A tryptophan sits in a loop near the N terminus of the target, an alpha/beta hydrolase family esterase from Roseobacteraceae, at a site made up of strands, loops and largely hydrophobic helices. The binder is a 63-residue minibinder. All structures and binding changes described here come from a computational model, not from measurement.

Target sequence: MVAPSGLPWADGKPADWSVRDGWNTYPRNDREFLRAVLADAAERAGVDPDGLLLSGFSRGGSMVWDVACQAPEFAAGYAAVSGGFWLPMTRSCKGPVRLLHIHGFADAVVPLEGRAIPGASVVQADIWEGLQLWRRENGCPSNAAEHEAAGSFWRKRWDCEAGGLELILHKGGHGLPKGWSTMALDWFERPEN

Starting binder: MDRTLPVTFRVGGLSVILIFMFPPRDDDRETVREFEFRFRGRTVTVTLRRRRDDVSADVRISS

A model of the two together, with the target as the first chain:
């Protein structure tokens, strides 16, 4: 059994960079540093980018959006939960991606409309404006091709010229809804038409 | 100060990187959180351990 245990892969120890104080304190440092370390870790582990899903929650979800935007070839799919771009929001990305976004409609920590983060020097961007950027990058039409209500969530999927875009909303607030990981893995396994 | 820990694992031919965030805290109790992911008959258990600013992860894959 191969049991990878965080980055780096040395003998169950976390990567020194992942616990260094500076890289977690401001999104710019986190984005550049994390992106480089994630790329290095993926190379060392011998992962095939065509079979890689990058996922994250909250600040980790914001990092997923940043990696997808700046390095779209890094993974085959990107699944973010309750996180998106910071202001100033980028005007463009480096290519299309396959993106799933999961968010609580009542999220008051990372609200869909965006807000300044109390006690921080950053402002969280409007999630809907971020999704519009992804629609433009992927060449998705204005109207979703599919939508459904299933259980406690609402799903919306666009037919895009490249990559993919799917949104899952749930009634809850800032959190990982029950079943989110299964939804992300099932989504990743589904072909895009 | 938040700590961010990327965790990588493979299941059913897929590679997954999860990004976890640990909010600041100032006690020195060890906390343990587990997440399970089921895919194609396999279960991936990610165990996160934190004491103060030390964070680590362990991944176990079972059928």
């Amino acid at each position: 059994m191969v049991a990878p245990s965080g980055l780096p892969w040395a003998d169950g120890k976390p990567a020194d960079w992942s616990v260094r104080d500076g890289w977690n304190t401001y999104p710019r440092n986190d984005r550049e540093f994390l992106r480089a370390v994630l790329a290095d870790a993926a190379e060392r582990a011998g992962v095939d980018p065509d079979g890689l899903l990058l996922s994250g929650f909250s600040r980790g979800g914001s990092m997923v959006w940043d990696v997808a935007c700046q390095a779209p070839e890094f993974a085959a799919g990107y699944a973010a939960v309750s996180g998106g771009f910071w202001l100033p929001m980028t005007r463009s990305c480096k290519g299309p991606v396959r993106l799933l976004h999961i968010h609580g409609f009542a999220d008051a920590v990372v609200p869909l409309e965006g807000r300044a983060i109390p006690g921080a020097s950053v402002v969280q961007a409007d999630i809907w404006e971020g999704l519009q950027l992804w629609r433009r990058e992927n060449g998705c039409p204005s109207n979703a091709a599919e939508h459904e209500a299933a259980g406690s969530f609402w799903r919306k999927r666009w037919d895009c010229e490249a990559g993919g875009l799917e949104l899952i909303l749930h009634k809850g607030g800032h959190g990982l809804p029950k079943g989110w990981s299964t939804m992300a893995l099932d989504w990743f396994e589904r072909p895009e038409n | 100060m938040d700590r961010t820990l990327p965790v990588t694992f493979r299941v059913g031919g897929l590679s997954v990187i999860l990004i976890f965030m640990f909010p600041p805290r100032d006690d020195d109790r060890e906390t343990v959180r587990e997440f399970e992911f089921r895919f194609r008959g396999r279960t991936v258990t990610v165990t996160l351990r934190r004491r103060r600013d030390d964070v680590s992860a362990d991944v176990r894959i079972s059928s």

The first design changes Pro6 to Ile in the binder's first strand. The proline has no contacts to assign, since the model cannot place the starting binder with confidence. The variant is expected to be a far stronger binder and becomes the current lead. Ile6 lies against the target's Val37 and Leu38. Proline lacks a backbone NH for strand pairing, so a hydrophobic, beta-branched residue probably helps both the strand and its packing.

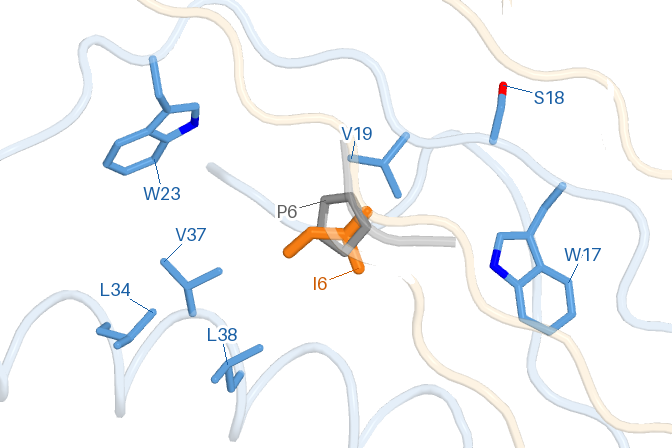
Pro6 to Ile near the target's Val37 and Leu38, with the old side chain gray, the new one orange and target residues blue. Each close-up shows one of several predicted models, with close polar atoms joined by dashes; a bond that most other predictions lack is treated as absent in the text.

In the binder's second strand, Leu14 to Ser replaces a side chain resting on the target's Leu185 and Phe188. Computed binding is about level, and the current lead stays. Ser14 still touches Phe188 and hydrogen-bonds to the target's Glu189, which loses its salt bridge to the binder's Arg40. Gains and losses may cancel.

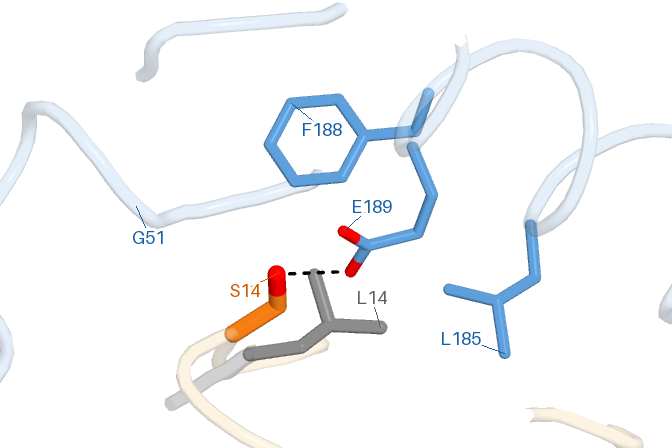
Leu14 to Ser beside the target's Leu185, Phe188 and Glu189.

Ile19 to Leu alters a binder residue that packs against the target's Leu38, Leu54, Gly60 and Met63 and pairs through its backbone with Ser55 and Phe57. Computed binding goes up, making this the current lead. Leu19 has the same partners, but the pose shifts and the binder's Arg10 gains a hydrogen bond to the backbone of the target's Ala45. Leucine's shape may let the whole binder seat better.

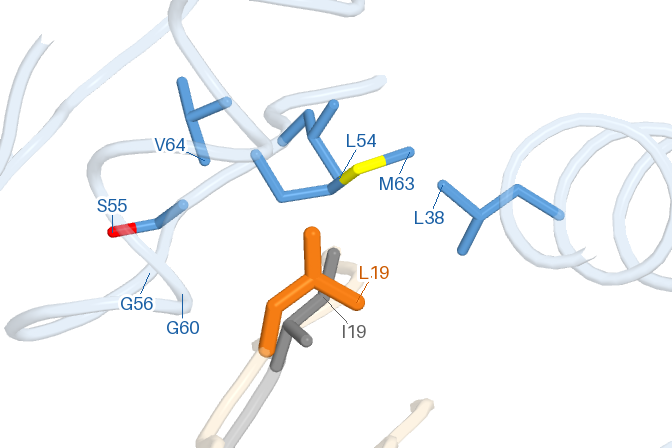
Ile19 to Leu among the target's Leu38, Leu54, Gly60 and Met63.

The next design combines Phe39 to Val and Arg42 to Leu. The binder's Phe39 lies on the target's Leu185 and Glu189, while Arg42 has no lasting contact. By the model, this variant is more likely to bind, and both replacements enter the current lead. Val39 only grazes the target's Leu185, as Leu42 does Ala15. The pose moves, bringing the binder's Met21 onto the target's Met63 and its Arg33 onto Phe57. The gain may lie in that adjustment, and neither replacement can be credited alone.

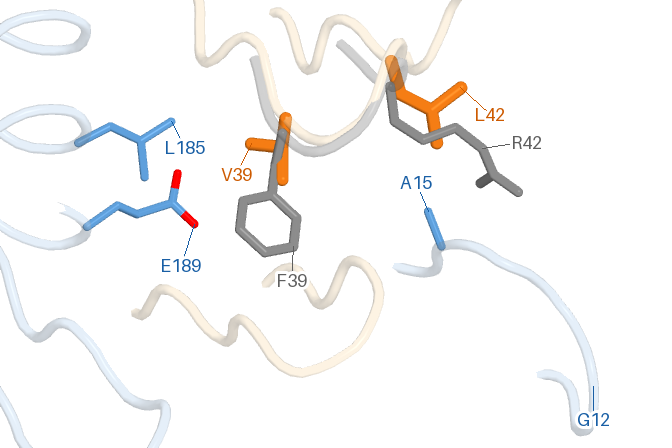
Phe39 to Val and Arg42 to Leu, with the target's Ala15, Leu185 and Glu189.

Leu14 to Gln comes together with Ile17 to Met. The binder's Leu14 covers the target's Leu185 and Phe188, while Ile17 sits among Ala42, Leu52, Leu54 and Phe74 and pairs with the backbone of Leu53 and Ser55. Computed binding drops sharply, no reliable pose remains, and the pair is set aside. Position 14 tolerates a polar serine in an earlier design, which casts suspicion on the flexible methionine without isolating it.

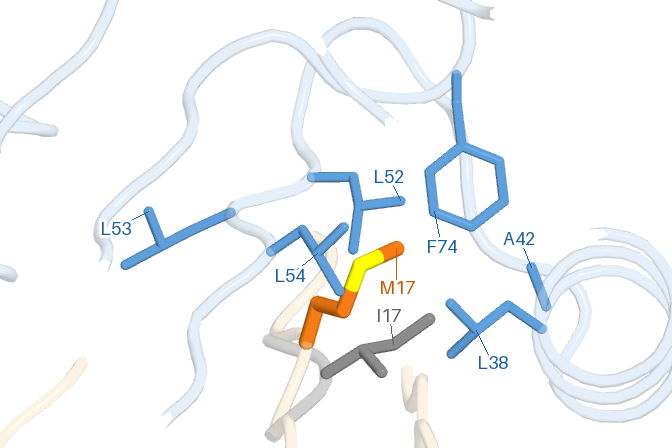
Ile17 to Met, laid onto the earlier pose, among the target's Ala42, Leu52, Leu54 and Phe74.

In the binder's third strand, Phe35 to Met replaces a ring that contacts the target's Leu176, Trp180 and Ser181. The result is expected to be a much weaker binder, so Phe35 stays. Methionine keeps only Trp180, and the pose shifts. A broad, rigid ring probably covers this patch better than a slender chain.

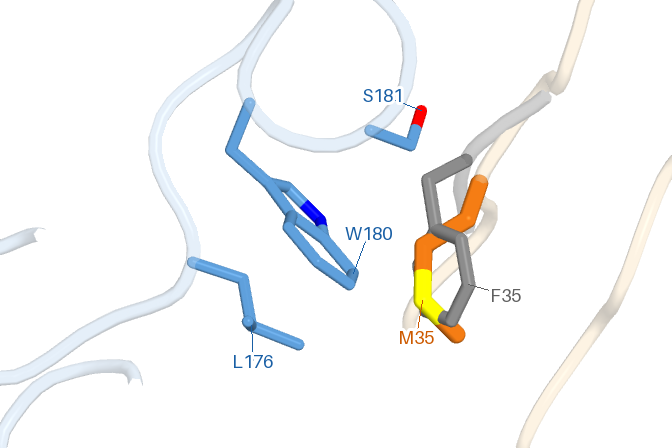
Phe35 to Met facing the target's Leu176, Trp180 and Ser181.

Pro23 to Glu and Ile61 to Val involve a binder loop residue that brushes the target's Arg59 and a strand residue that packs on Ala15 and Trp17. Predicted binding hardly moves, and neither is adopted. Glu23 forms a salt bridge with the target's Arg59, while Val61 keeps Ala15 but loses Trp17. The new charge pair may be offset by lost packing.

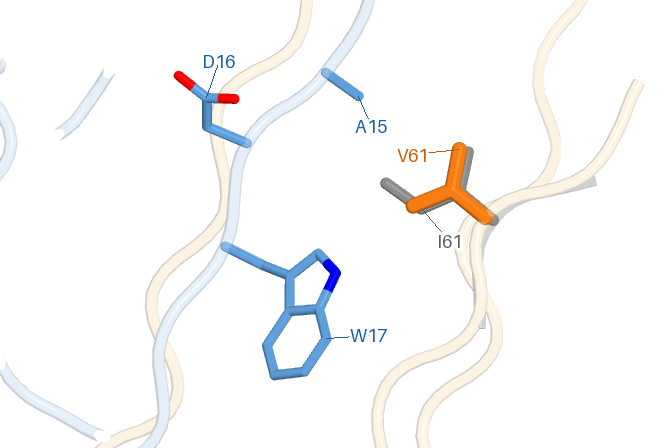
Ile61 to Val beside the target's Ala15 and Trp17.

Another design pairs Ile6 to Leu with Val59 to Ala. In the current lead, Ile6 touches the target's Leu38 and pairs with the backbone of Arg20, and the binder's Val59 touches the target's Trp17. The model finds this variant far less likely to bind, and it is dropped. Leu6 keeps the backbone pairing but loses Leu38, Ala59 still reaches Trp17, and the pose shifts. Both replacements remove a beta-branched strand residue, so either could be responsible.

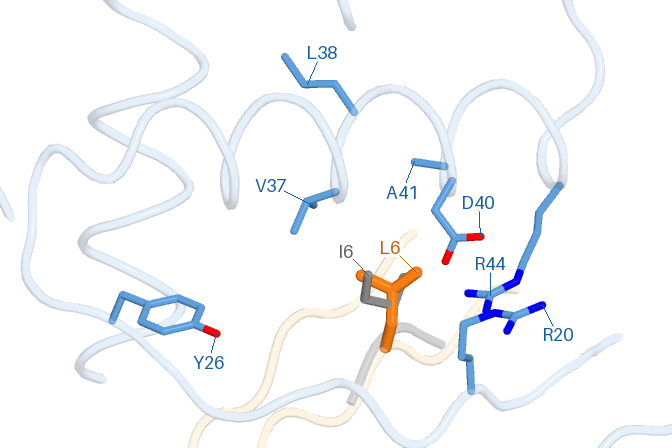
Ile6 to Leu near the target's Arg20, Val37 and Leu38.

Leu42 to Ile changes a binder residue in only faint contact with the target's Ala15. Computed binding is essentially unchanged, and leucine is retained. Ile42 packs on the target's Pro14, while some contacts elsewhere fade. This position seems peripheral enough to accept either isomer.

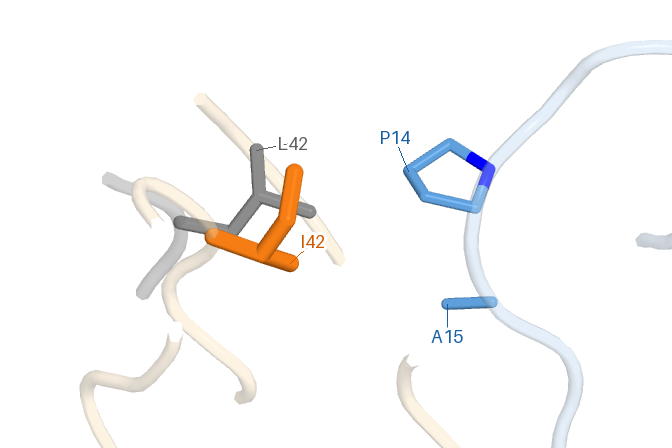
Leu42 to Ile next to the target's Pro14 and Ala15.

Arg10 to Phe replaces a binder residue with several roles. It lies against the target's loop tryptophan, Trp9, forms a salt bridge and backbone pairing with Asp16, and hydrogen-bonds to the backbone of Ala45. Computed binding falls steeply, so the arginine stays. The model finds no dependable pose, plausibly because a phenyl ring offers neither the charge nor the hydrogen-bond donors.

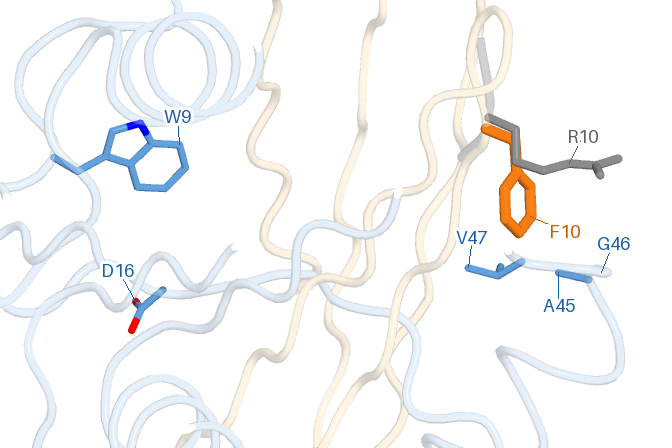
Arg10 to Phe near the target's Trp9, Asp16 and Ala45.

Near the binder's N terminus, Asp2 to Arg reverses a charge that pairs with the target's Arg59. This design is expected to bind much more weakly and is not kept. Arg2 forms a salt bridge with the target's Glu189 instead, in a shifted pose where the binder's Arg10, Met21 and Arg33 all lose contacts. The new charge pair apparently cannot repay the disturbance.

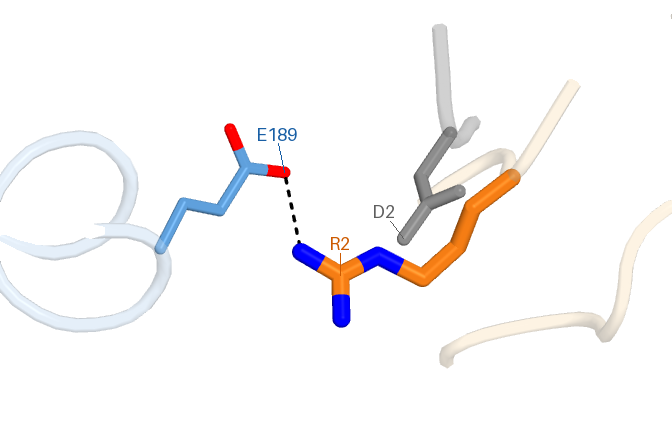
Asp2 to Arg with the target's Glu189, the old binder laid onto the new pose.

Ile17 to Ala shortens the binder side chain lodged among the target's Ala42, Leu52, Leu54 and Phe74. Binding becomes far less likely by the model, and the current lead stands. No pose is assigned with confidence. A methyl group presumably leaves this hydrophobic pocket underfilled.

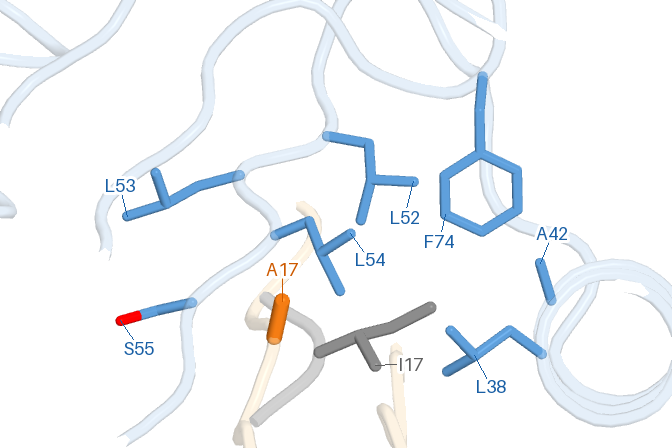
Ile17 to Ala, laid onto the earlier pose, with the target's Ala42, Leu52, Leu54 and Phe74.

Ile17 to Val, in that same pocket, is combined with Phe35 to Arg, where the binder's ring meets the target's Leu176, Trp180 and Ser181. Computed binding goes down heavily, and both are discarded. There is no credible pose to inspect. Valine may be too small, or arginine too polar for its patch, and this design cannot separate the two.

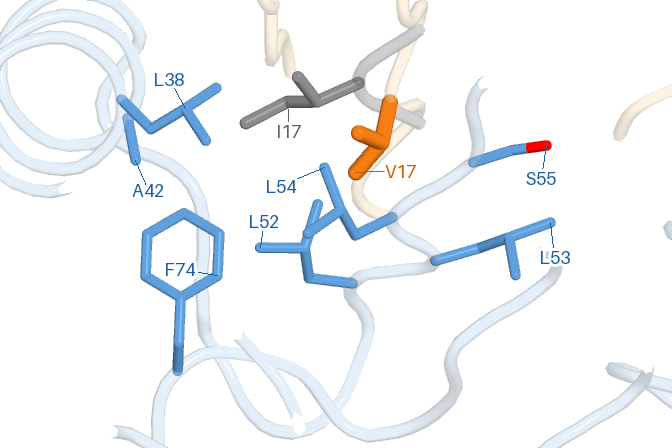
Ile17 to Val, laid onto the earlier pose, near the target's Leu52, Leu54 and Phe74.

Arg10 to Leu puts an aliphatic side chain where the binder engages the target's Trp9, Asp16 and Ala45. The model expects a far weaker binder, so the replacement is not carried forward. The pose again becomes uncertain, suggesting that hydrophobic bulk cannot stand in for arginine's polar bonds.

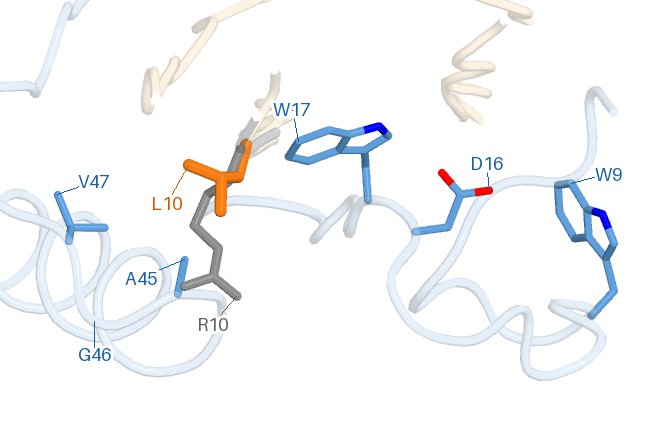
Arg10 to Leu beside the target's Trp9, Asp16 and Ala45.

Arg10 to Met offers those same target residues a long, unbranched, neutral chain. Predicted binding is much lower, and Arg10 remains. Met10 keeps the backbone pairing and packs on the target's Asp16 and Val47, but the salt bridge, the Ala45 hydrogen bond and the Trp9 contact are gone. All three substitutes point to a need for the guanidinium group.

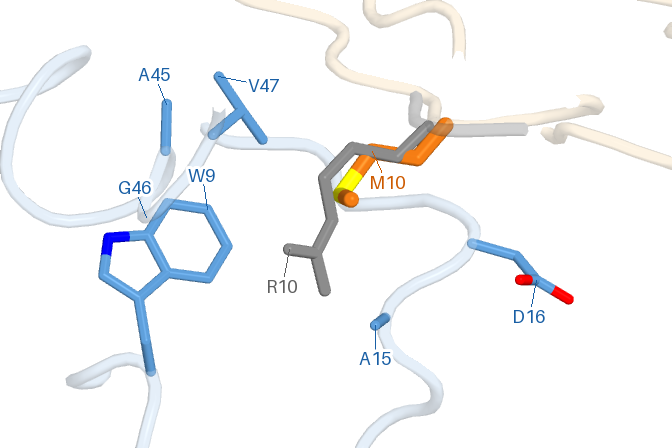
Arg10 to Met among the target's Trp9, Asp16, Ala45 and Val47.

Arg40 to Tyr and Leu42 to Met replace the binder's salt-bridge partner for the target's Glu189 and its light contact with Ala15. The variant is far less likely to bind in the model and is set aside, with no settled pose. The lost charge is a possible cause, but that bridge also disappears in the Ser14 design at no net predicted cost, so the explanation stays open.

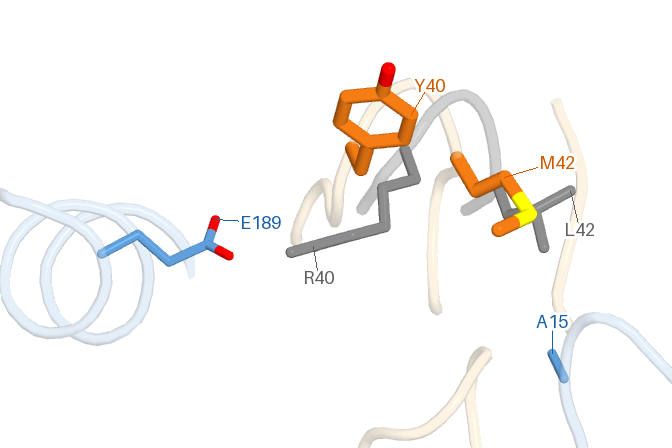
Arg40 to Tyr and Leu42 to Met, laid onto the earlier pose, with the target's Ala15 and Glu189.

Thr8 to Ile changes a binder residue that touches the target's Trp9 and pairs with the backbone of Ser18. Computed binding holds about steady, and threonine is kept. Ile8 preserves the pairing and exchanges Trp9 for the target's Ala41 and Ala45, apparently an even trade between two beta-branched residues.

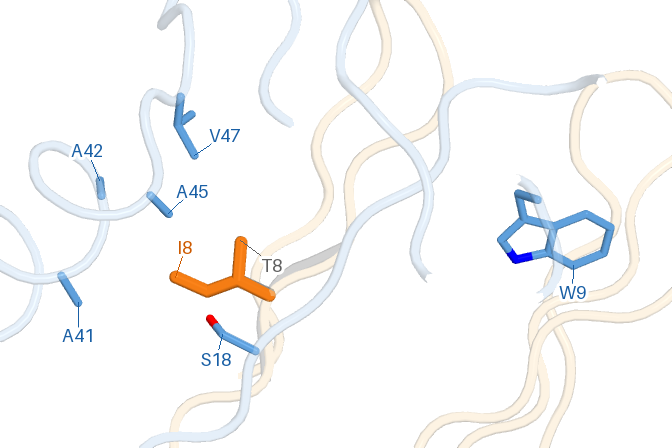
Thr8 to Ile near the target's Trp9, Ser18, Ala41 and Ala45.

Phe9 to Asp replaces a binder ring that rests on the target's Trp17. A much weaker binder is expected, and the current lead is unchanged. The model cannot place the variant reliably. Aspartate gives up the aromatic packing and brings a negative charge near the target's Asp16, and both may contribute.

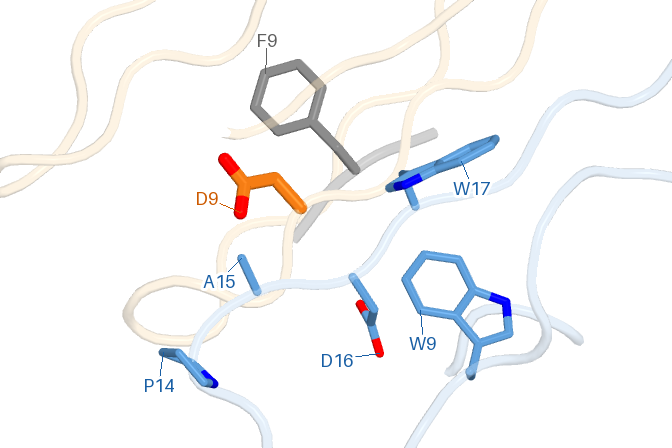
Phe9 to Asp, laid onto the earlier pose, beside the target's Asp16 and Trp17.

The best design overall carries Pro6 to Ile, Ile19 to Leu, Phe39 to Val and Arg42 to Leu. It is expected to be a far stronger binder than the start, and its predicted interface is confident.

Final binder: MDRTLIVTFRVGGLSVILLFMFPPRDDDRETVREFEFRVRGLTVTVTLRRRRDDVSADVRISS

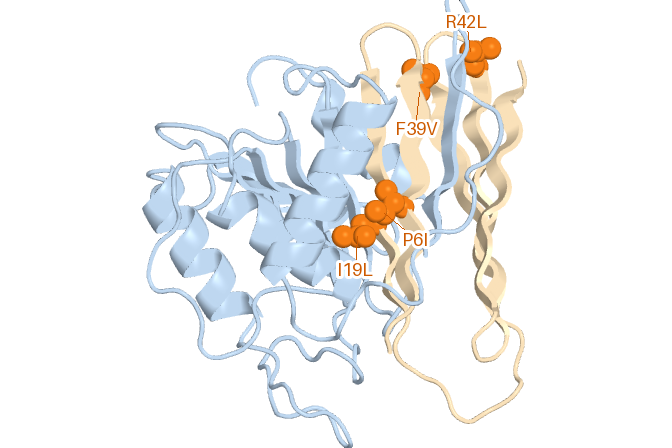
The final complex, with the target pale blue, the binder pale orange and side chains that differ from the start as orange spheres.

The predictions favor a binder that pairs two strands with the target's backbone, one along Asp16 to Gly22 and the other along Gly51 to Phe57. On the first, they favor isoleucine at binder position 6 against the target's Leu38, phenylalanine at 9 on Trp17, and arginine at 10 to engage Trp9, Asp16 and Ala45. On the second, they favor isoleucine at binder position 17 in the pocket of the target's Ala42, Leu52, Leu54 and Phe74, and leucine at 19 by Gly60 and Met63. Around this core, the model prefers an aromatic ring at binder position 35 on the target's Trp180 patch and an acid at position 2 facing Arg59. Binder positions 8, 14 and 42 allow some variation, and Val39 and Leu42 are supported only as a pair.

The predictions argue against proline at binder position 6, a charge reversal at 2, an acid at 9, a hydrophobic substitute at 10, a much smaller side chain at 17 and loss of the ring at 35. No design that adds a new salt bridge raises computed binding, so backbone pairing, close hydrophobic fit and the polar bonds of the binder's Arg10 are the features to preserve first.